The target was hydrophobin from Postia placenta.

Target sequence: MHASIAFKSALALIALARAVAGACANSGQPVALCCTSFGPASDFAYVLENVCGVTVPDQSLDTGAGCESGVPCAGSEYQGDYSVCCAETISCQGNEDGVYGYNCTGSVVEG

Starting binder: QNHARVFQNEKNKNIYELILIQGDKKVKIIYDAKEDTIEIIAENASESLLKFAKKLQEKLKEVAKTKKKRALLKFQVELRALYYKWVKEQ

Backbone model:
């Protein structure tokens, strides 16, 4: 009887750890984002430099656009989006393009 | 000043709007998803701005029919990248 209570507690901790373990492991790219678009920063450089007022140091580095944080970024709702880990975020006035993630690695969400 | 946006109308969720501004020139595309109709409203628009805007009609309808907020955000991102590049090349 007593072992069943401890077992349920251990399962709850494992489930919580799995949710957290989806976070970015590379300390150089610690920011987890879910983005609608992903590609080299050159794809977004005009908007970043001329609308957001941000100088892009290396336009060959992968960049996320239309990003948000704190979402599952998995399953059918996010199919075709990009689950990425970025070095930093760039906010742009008006939120018209969502958050940008600069210097990222990641992959498409299969759903 | 130059600006591009696409959004779902806050007061009528069947209405999707796409707005292009180039200085004193403006084009607005209004898609009514309930009636499946497009209306284009132009203010001082050049032939080239109108031509650019008209290329976007089918994408606007496609995105609106998904009813997905993330699809609209994706379109917004792509539209602004494309439009500001187009404006620079004029």
């Amino acid at each position: 009887m007593h072992a069943s209570i401890a077992f349920k507690s251990a399962l709850a901790l494992i489930a919580l750890a799995r949710a957290v373990a989806g976070a970015c492991a590379n300390s150089g790219q610690p920011v987890a984002l879910c983005c609608t678009s992903f590609g080299p920063a050159s794809d977004f450089a005009y908007v970043l430099e001329n609308v957001c007022g941000v100088t892009v140091p290396d336009q060959s580095l992968d960049t996320g656009a239309g990003c948000e944080s704190g979402v599952p970024c998995a399953g059918s709702e996010y199919q075709g989006d990009y689950s990425v880990c970025c070095a930093e975020t760039i906010s742009c006035q008006g939120n018209e393009d969502g958050v940008y993630g600069y210097n990222c690695t990641g992959s498409v969400v299969e759903g | 000043q130059n600006h591009a946006r696409v959004f779902q109308n806050e007061k009528n969720k069947n209405i999707y709007e796409l707005i292009l501004i180039q200085g004193d020139k403006k084009v607005k595309i209004i898609y009514d998803a309930k009636e499946d109709t497009i209306e284009i409203i132009a203010e001082n628009a050049s032939e080239s701005l109108l031509k650019f805007a008209k290329k976007l009609q089918e994408k606007l309808k496609e995105v609106a029919k998904t009813k997905k907020k993330r699809a609209l955000l994706k379109f917004q991102v792509e539209l602004r990248a494309l439009y500001y590049k187009w404006v620079k090349e004029q």

All the structures and effects described here came from computational prediction, and real binding may differ.

The first candidate carried His3→Asn, and computed binding stayed about level. His3, on the binder's first strand, had made a hydrogen bond to Glu96 in a target loop. Asparagine found no lasting partner, and the salt bridge from the binder's Arg80 to Glu96 disappeared as well. Neither interaction seemed essential in this setting, and the starting design remained the incumbent.

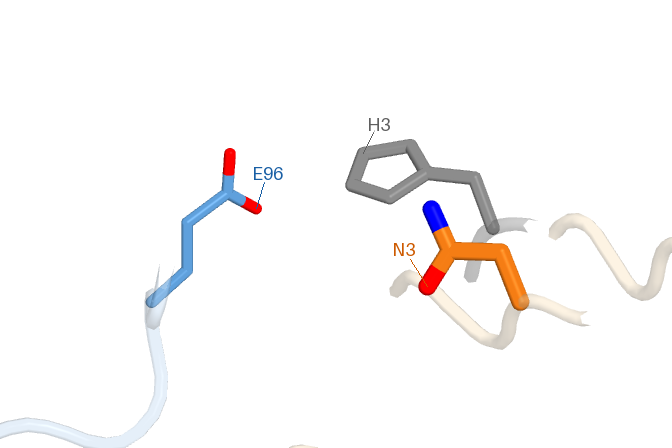
His3→Asn beside the target's Glu96, with the old side chain in gray, the new one in orange and target residues in blue. In every panel, a dashed line is a polar contact in that particular model; only those that persist from model to model count as bonds in the text.

With Tyr84→Ser, computed binding went down. Tyr84, on the binder's second helix, had rested against the target's helical residues Tyr46 and Val51. Serine is too small and polar to cover such a hydrophobic patch, which may explain the loss. The variant could not be placed on the target reliably, so its contacts were unknown. Tyrosine stayed.

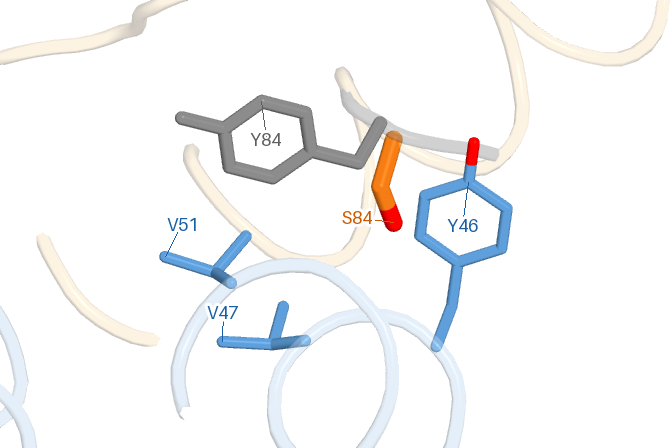
Tyr84→Ser, laid onto the earlier design's pose, with the target's Tyr46, Val47 and Val51.

Leu73→Gln came next, and computed binding went up. Leu73, also on the second helix, had sat against the target's Thr36, Gly66 and Asp97. Glutamine kept that packing and added a hydrogen bond to the backbone of Asp97. A site lined with polar groups and accessible backbone plausibly suited an amide better than a hydrocarbon.

The neighbors adjusted too. The binder's Arg70 gained a hydrogen bond to the target's Gly66 backbone, and its Val77 met the target's Phe44. Meanwhile, its Lys74 and Gln76 lost their bonds to the backbones of the target's Thr36 and Glu96, respectively. This candidate became the incumbent.

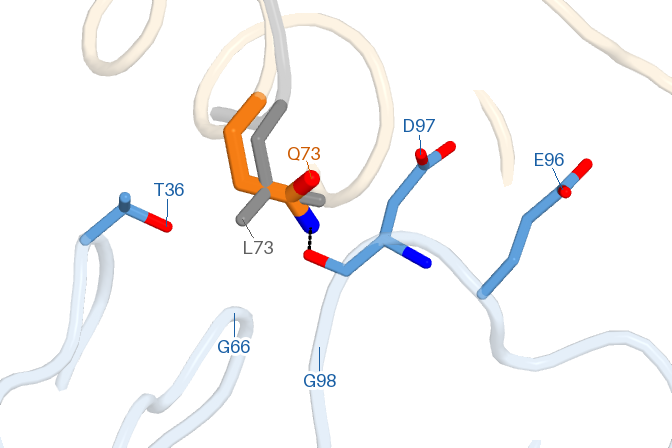
Leu73→Gln among the target's Thr36, Gly66, Glu96, Asp97 and Gly98.

The pair Lys68→Asn + Val77→Thr sent computed binding sharply down. Lys68, in a binder loop, had only grazed the target's Ser76, whereas Val77 had nestled against the target's Phe44 and Ala65. Threonine has nearly the shape of valine but replaces a methyl with a hydroxyl, which is costly to bury without a hydrogen-bond partner. That made position 77 the likelier culprit, though the mutations were not separated and the predicted complex was too uncertain to interpret. Both were dropped.

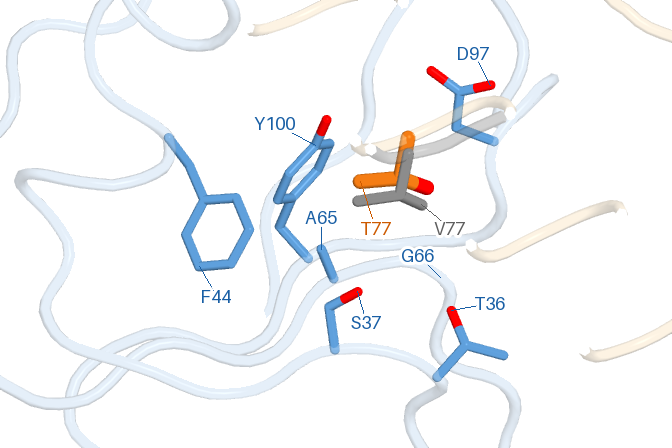
Val77→Thr with the target's Thr36, Ser37, Phe44, Ala65, Gly66, Asp97 and Tyr100.

When Arg70→His was tried, computed binding fell steeply. From the second helix, Arg70 had formed salt bridges with the target's Glu68 and Asp81, hydrogen-bonded to the backbones of Cys34 and Gly66, and lain against Tyr78. Histidine retained only Asp81, through packing and a hydrogen bond, and the binder's Gln73 lost its bond to the target's Asp97 backbone. Shorter and mostly uncharged at neutral pH, histidine probably could not replace a group that engaged acids and backbone together. Arginine was kept.

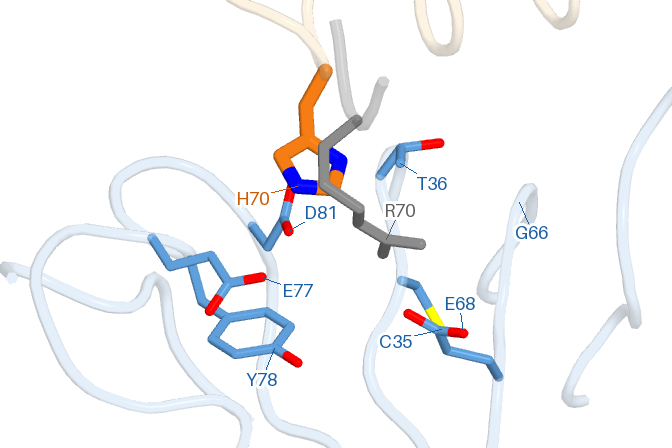
Arg70→His with the target's Cys35, Thr36, Gly66, Glu68, Glu77, Tyr78 and Asp81.

The following candidate combined His3→Tyr + Arg5→His, and computed binding rose. Both positions lay on the first strand. In the incumbent, His3 no longer held a stable contact, and Arg5 merely brushed the target's Glu96. Afterward, Tyr3 lightly touched Glu96 and His5 settled against it, while the binder's Tyr84 lost contact with the target's Tyr46.

The rings may have offered Glu96 a firmer surface than a flexible arginine did, but the contact changes were modest and neither mutation could be credited alone. Both passed into the new incumbent.

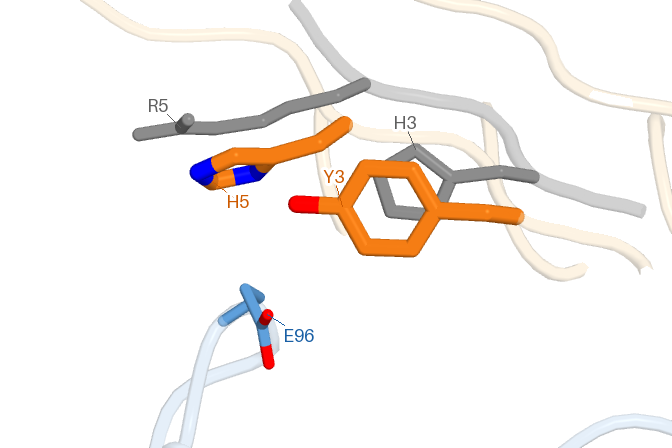
His3→Tyr + Arg5→His next to the target's Glu96.

After Gln76→Phe, computed binding dropped a long way. Gln76, on the second helix, had leaned against the target's Glu96, with Asp97 next in the same loop. Phenylalanine is bulkier and has no way to make conventional side-chain hydrogen bonds, so it may have crowded the acidic loop while offering it no polar partner. Without a trustworthy structure for the variant, that remained an inference. The incumbent kept glutamine.

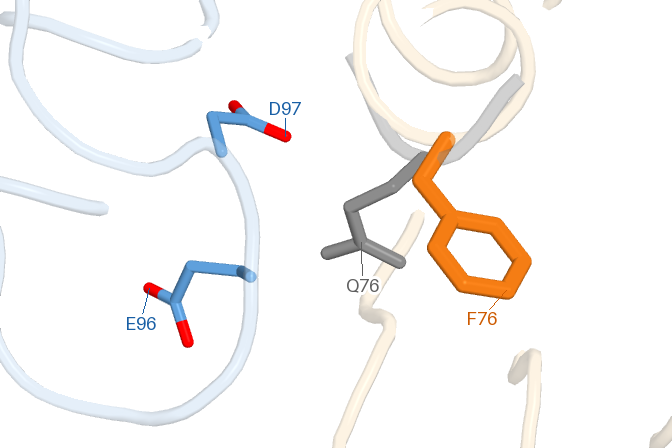
Gln76→Phe near the target's Glu96 and Asp97.

Lys88→Phe left computed binding essentially unchanged. Near the end of the second helix, Lys88 had lain against the target's Tyr46, and phenylalanine did the same. The binder's Tyr84 picked up the target's Val47, while its His5 came away from Glu96. Either lysine's hydrocarbon stem or an aromatic ring could apparently serve here, and the mutation was not adopted.

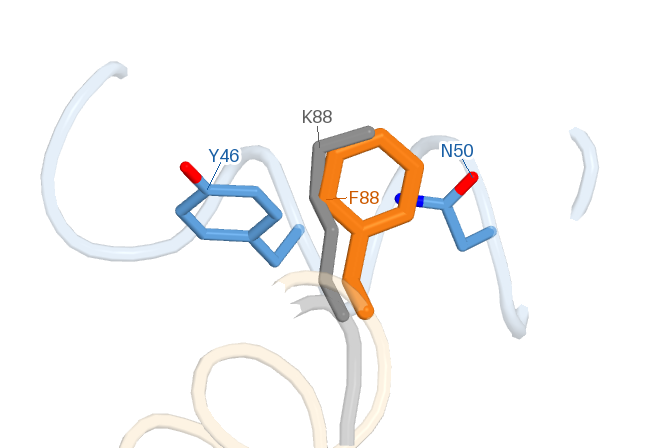
Lys88→Phe with the target's Tyr46 and Asn50.

Then came Val77→Ile, and computed binding went far down. Val77 had fitted against the target's Phe44, Ala65 and Asp97. Isoleucine is also hydrophobic and branched, but it is larger by a methylene, and with it the binder had no dependable predicted placement. The result suggested a snug site with little room to spare. Together with the earlier threonine candidate, it hinted that both size and nonpolar character mattered. Valine remained.

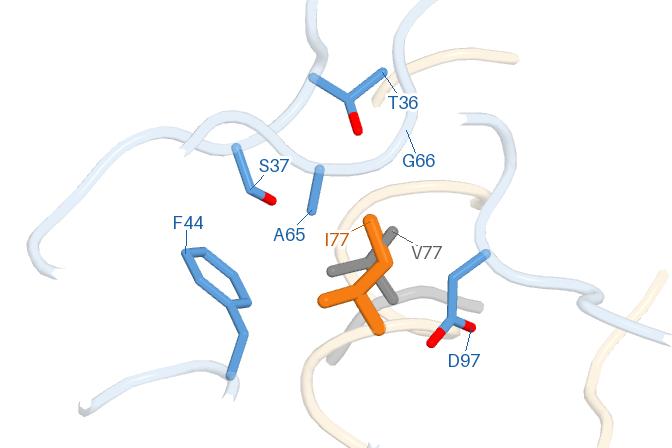
Val77→Ile amid the target's Thr36, Ser37, Phe44, Ala65, Gly66 and Asp97.

For Arg70→Lys + Lys85→Pro, computed binding declined. Lysine preserved the positive charge at position 70 but left arginine's partners, including the target's Glu68 and Asp81, and formed a salt bridge with Glu77 instead. Pro85 touched the target's Tyr46, as Lys85 had. Elsewhere, the binder's Tyr84 regained Tyr46, while its His5 and Gln73 lost their holds on Glu96, which in Gln73's case had been a backbone hydrogen bond.

Lysine's compact amine cannot span as many acceptors as arginine's broad guanidinium group. Proline, however, tends to disrupt helices, so either mutation could have contributed. The incumbent stood.

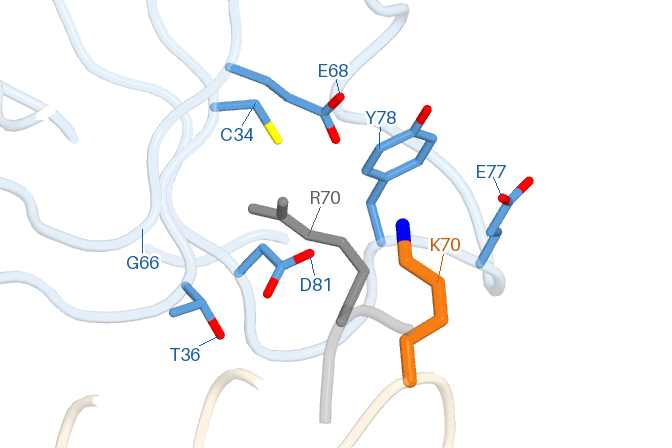
Arg70→Lys with the target's Cys34, Thr36, Gly66, Glu68, Glu77, Tyr78 and Asp81.

Gln73→Leu restored the starting residue, and computed binding went down heavily. In this incumbent, Gln73 had touched the target's Thr36 and Gly66 and hydrogen-bonded to the Glu96 backbone. Leucine filled the space against Thr36, Gly66 and Asp97 but could not make that bond. The binder's Arg70 also lost its bonds to the target's Cys34 and Gly66 backbones and its packing against Glu68.

New contacts from the binder's Tyr84 to the target's Tyr46 and Val47 did not compensate. With the swap now tested in both directions, glutamine appeared to help both directly and by supporting Arg70's position. It was retained.

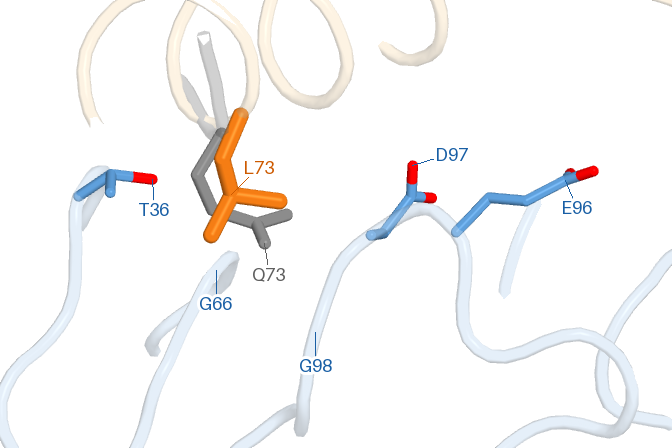
Gln73→Leu among the target's Thr36, Gly66, Glu96, Asp97 and Gly98.

The next mutation was Arg80→Ser, and computed binding climbed. Arg80, on the second helix, had lain against the target's Val47 and Asp97 and formed a salt bridge with the latter. Serine simply hydrogen-bonded to Asp97. The contacts alone did not explain why this was an improvement. Perhaps the long, charged side chain was awkward to accommodate beside Val47, while a small hydroxyl satisfied the acid at less cost. The candidate took over as the incumbent.

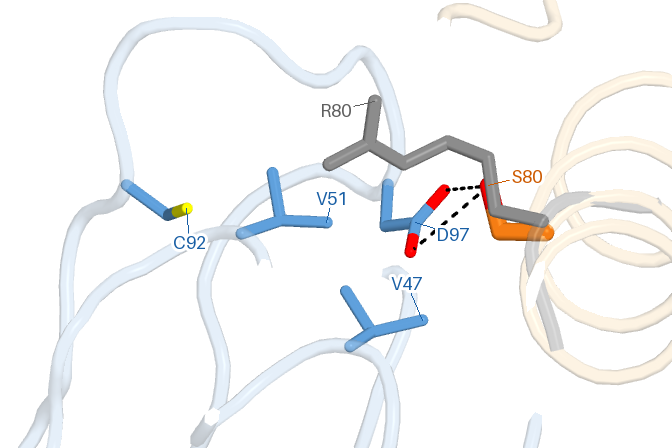
Arg80→Ser with the target's Val47, Val51, Cys92 and Asp97.

With Ala71→Lys, computed binding hardly moved. Ala71, on the second helix, had made no persistent contact, and lysine only skimmed the target's Gln79. A flexible side chain at the edge of an interface can remain mostly in solvent, contributing little either way. Alanine stayed in place.

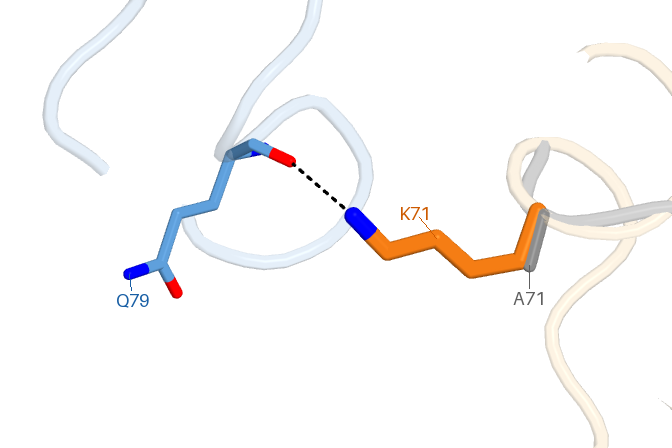
Ala71→Lys near the target's Gln79.

Arg70→Asn was tested next, and computed binding plunged. Asparagine hydrogen-bonded to the target's Gln79 backbone and to Asp81, which it also rested against. Gone were the salt bridges to Glu68 and Asp81, the backbone bonds to Cys34 and Gly66, and the packing against Thr36 and Tyr78. As with histidine, a shorter polar residue found partners but apparently lacked the reach and charge to tie this region together. The incumbent was unchanged.

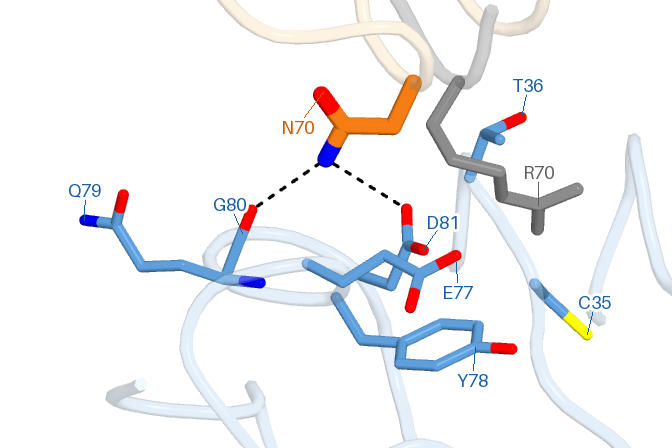
Arg70→Asn with the target's Cys35, Thr36, Glu77, Tyr78, Gln79, Gly80 and Asp81.

Under Lys74→Leu + Tyr84→Asn, computed binding sank a long way. On the second helix, Lys74 had lain against the target's Thr36, and Tyr84 against its Val51. No reliable arrangement emerged for the variant. Losing the ring at position 84 echoed the earlier serine result, but branched leucine might also have fitted poorly beside Thr36, and the effects could not be separated. Neither mutation was kept.

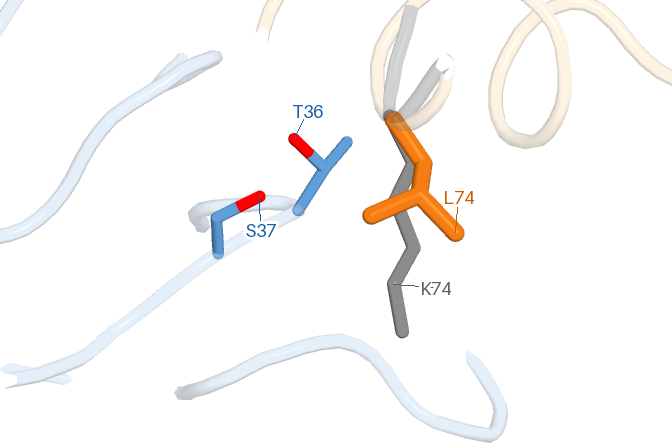
Lys74→Leu, laid onto the earlier design's pose, with the target's Thr36 and Ser37.

Another candidate paired Tyr3→His + Lys74→Asn, and computed binding went down markedly. Tyr3 had both hydrogen-bonded to and rested against the target's Glu96 in this incumbent, and histidine kept only the bond. Asn74 still touched the target's Thr36 and added a hydrogen bond to Ser37, while the binder's Gln73 gained one to the target's Asp97 backbone.

These contacts did not account for so large a fall. Reduced packing at position 3 or the lost positive charge at position 74 might have mattered, but neither was tested alone. The incumbent held.

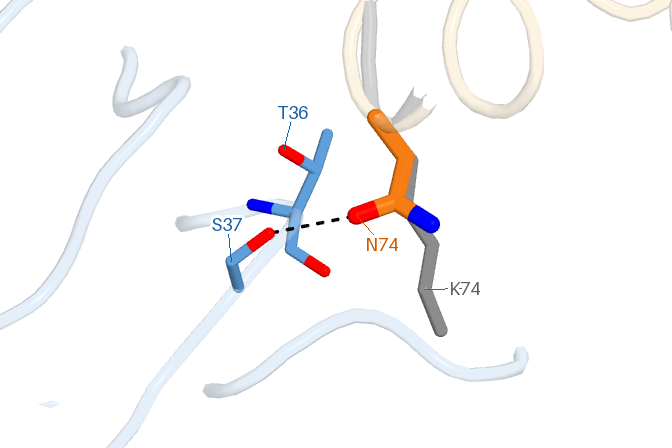
Lys74→Asn beside the target's Thr36 and Ser37.

The best design overall carried His3→Tyr + Arg5→His + Leu73→Gln + Arg80→Ser. Its computed binding was far above that of the starting design, and its interface was predicted with confidence.

Final binder: QNYAHVFQNEKNKNIYELILIQGDKKVKIIYDAKEDTIEIIAENASESLLKFAKKLQEKLKEVAKTKKKRALQKFQVELSALYYKWVKEQ

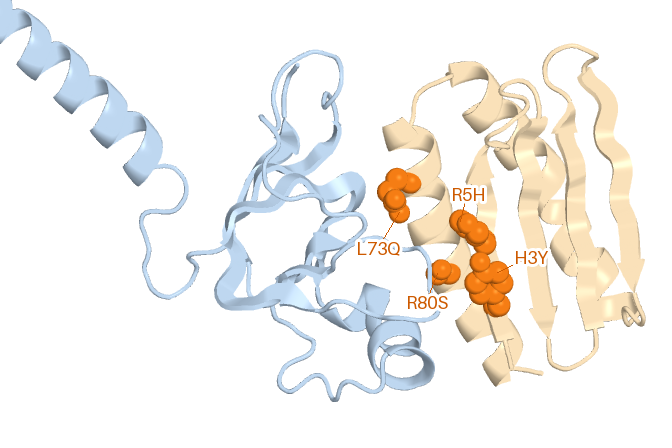
The whole final complex, with the target in pale blue, the binder in pale orange and side chains that differ from the start as orange spheres.

For this target, the predictions favored a binder whose second helix carried most of the interface. The clearest preferences were arginine at position 70, reaching the target's Glu68, Asp81 and nearby backbone; glutamine at 73, combining packing with a backbone hydrogen bond; and valine at 77, fitting against the target's Phe44 and Ala65. Along the target's acidic Glu96 and Asp97 loop, they favored neutral polar side chains, with glutamine at binder position 76 and a small serine at 80, joined by Tyr3 and His5 as a pair.

Farther along the helix, the predictions favored a large aromatic residue at position 84 against the target's Val51, while positions 71 and 88 tolerated the changes tried. Lysine at 74 looked worth keeping, although it was only ever replaced alongside another mutation. The changes they argued against were shortening Arg70, putting a purely hydrophobic residue at 73 or 76, enlarging Val77 and trading Tyr84 for a small polar side chain.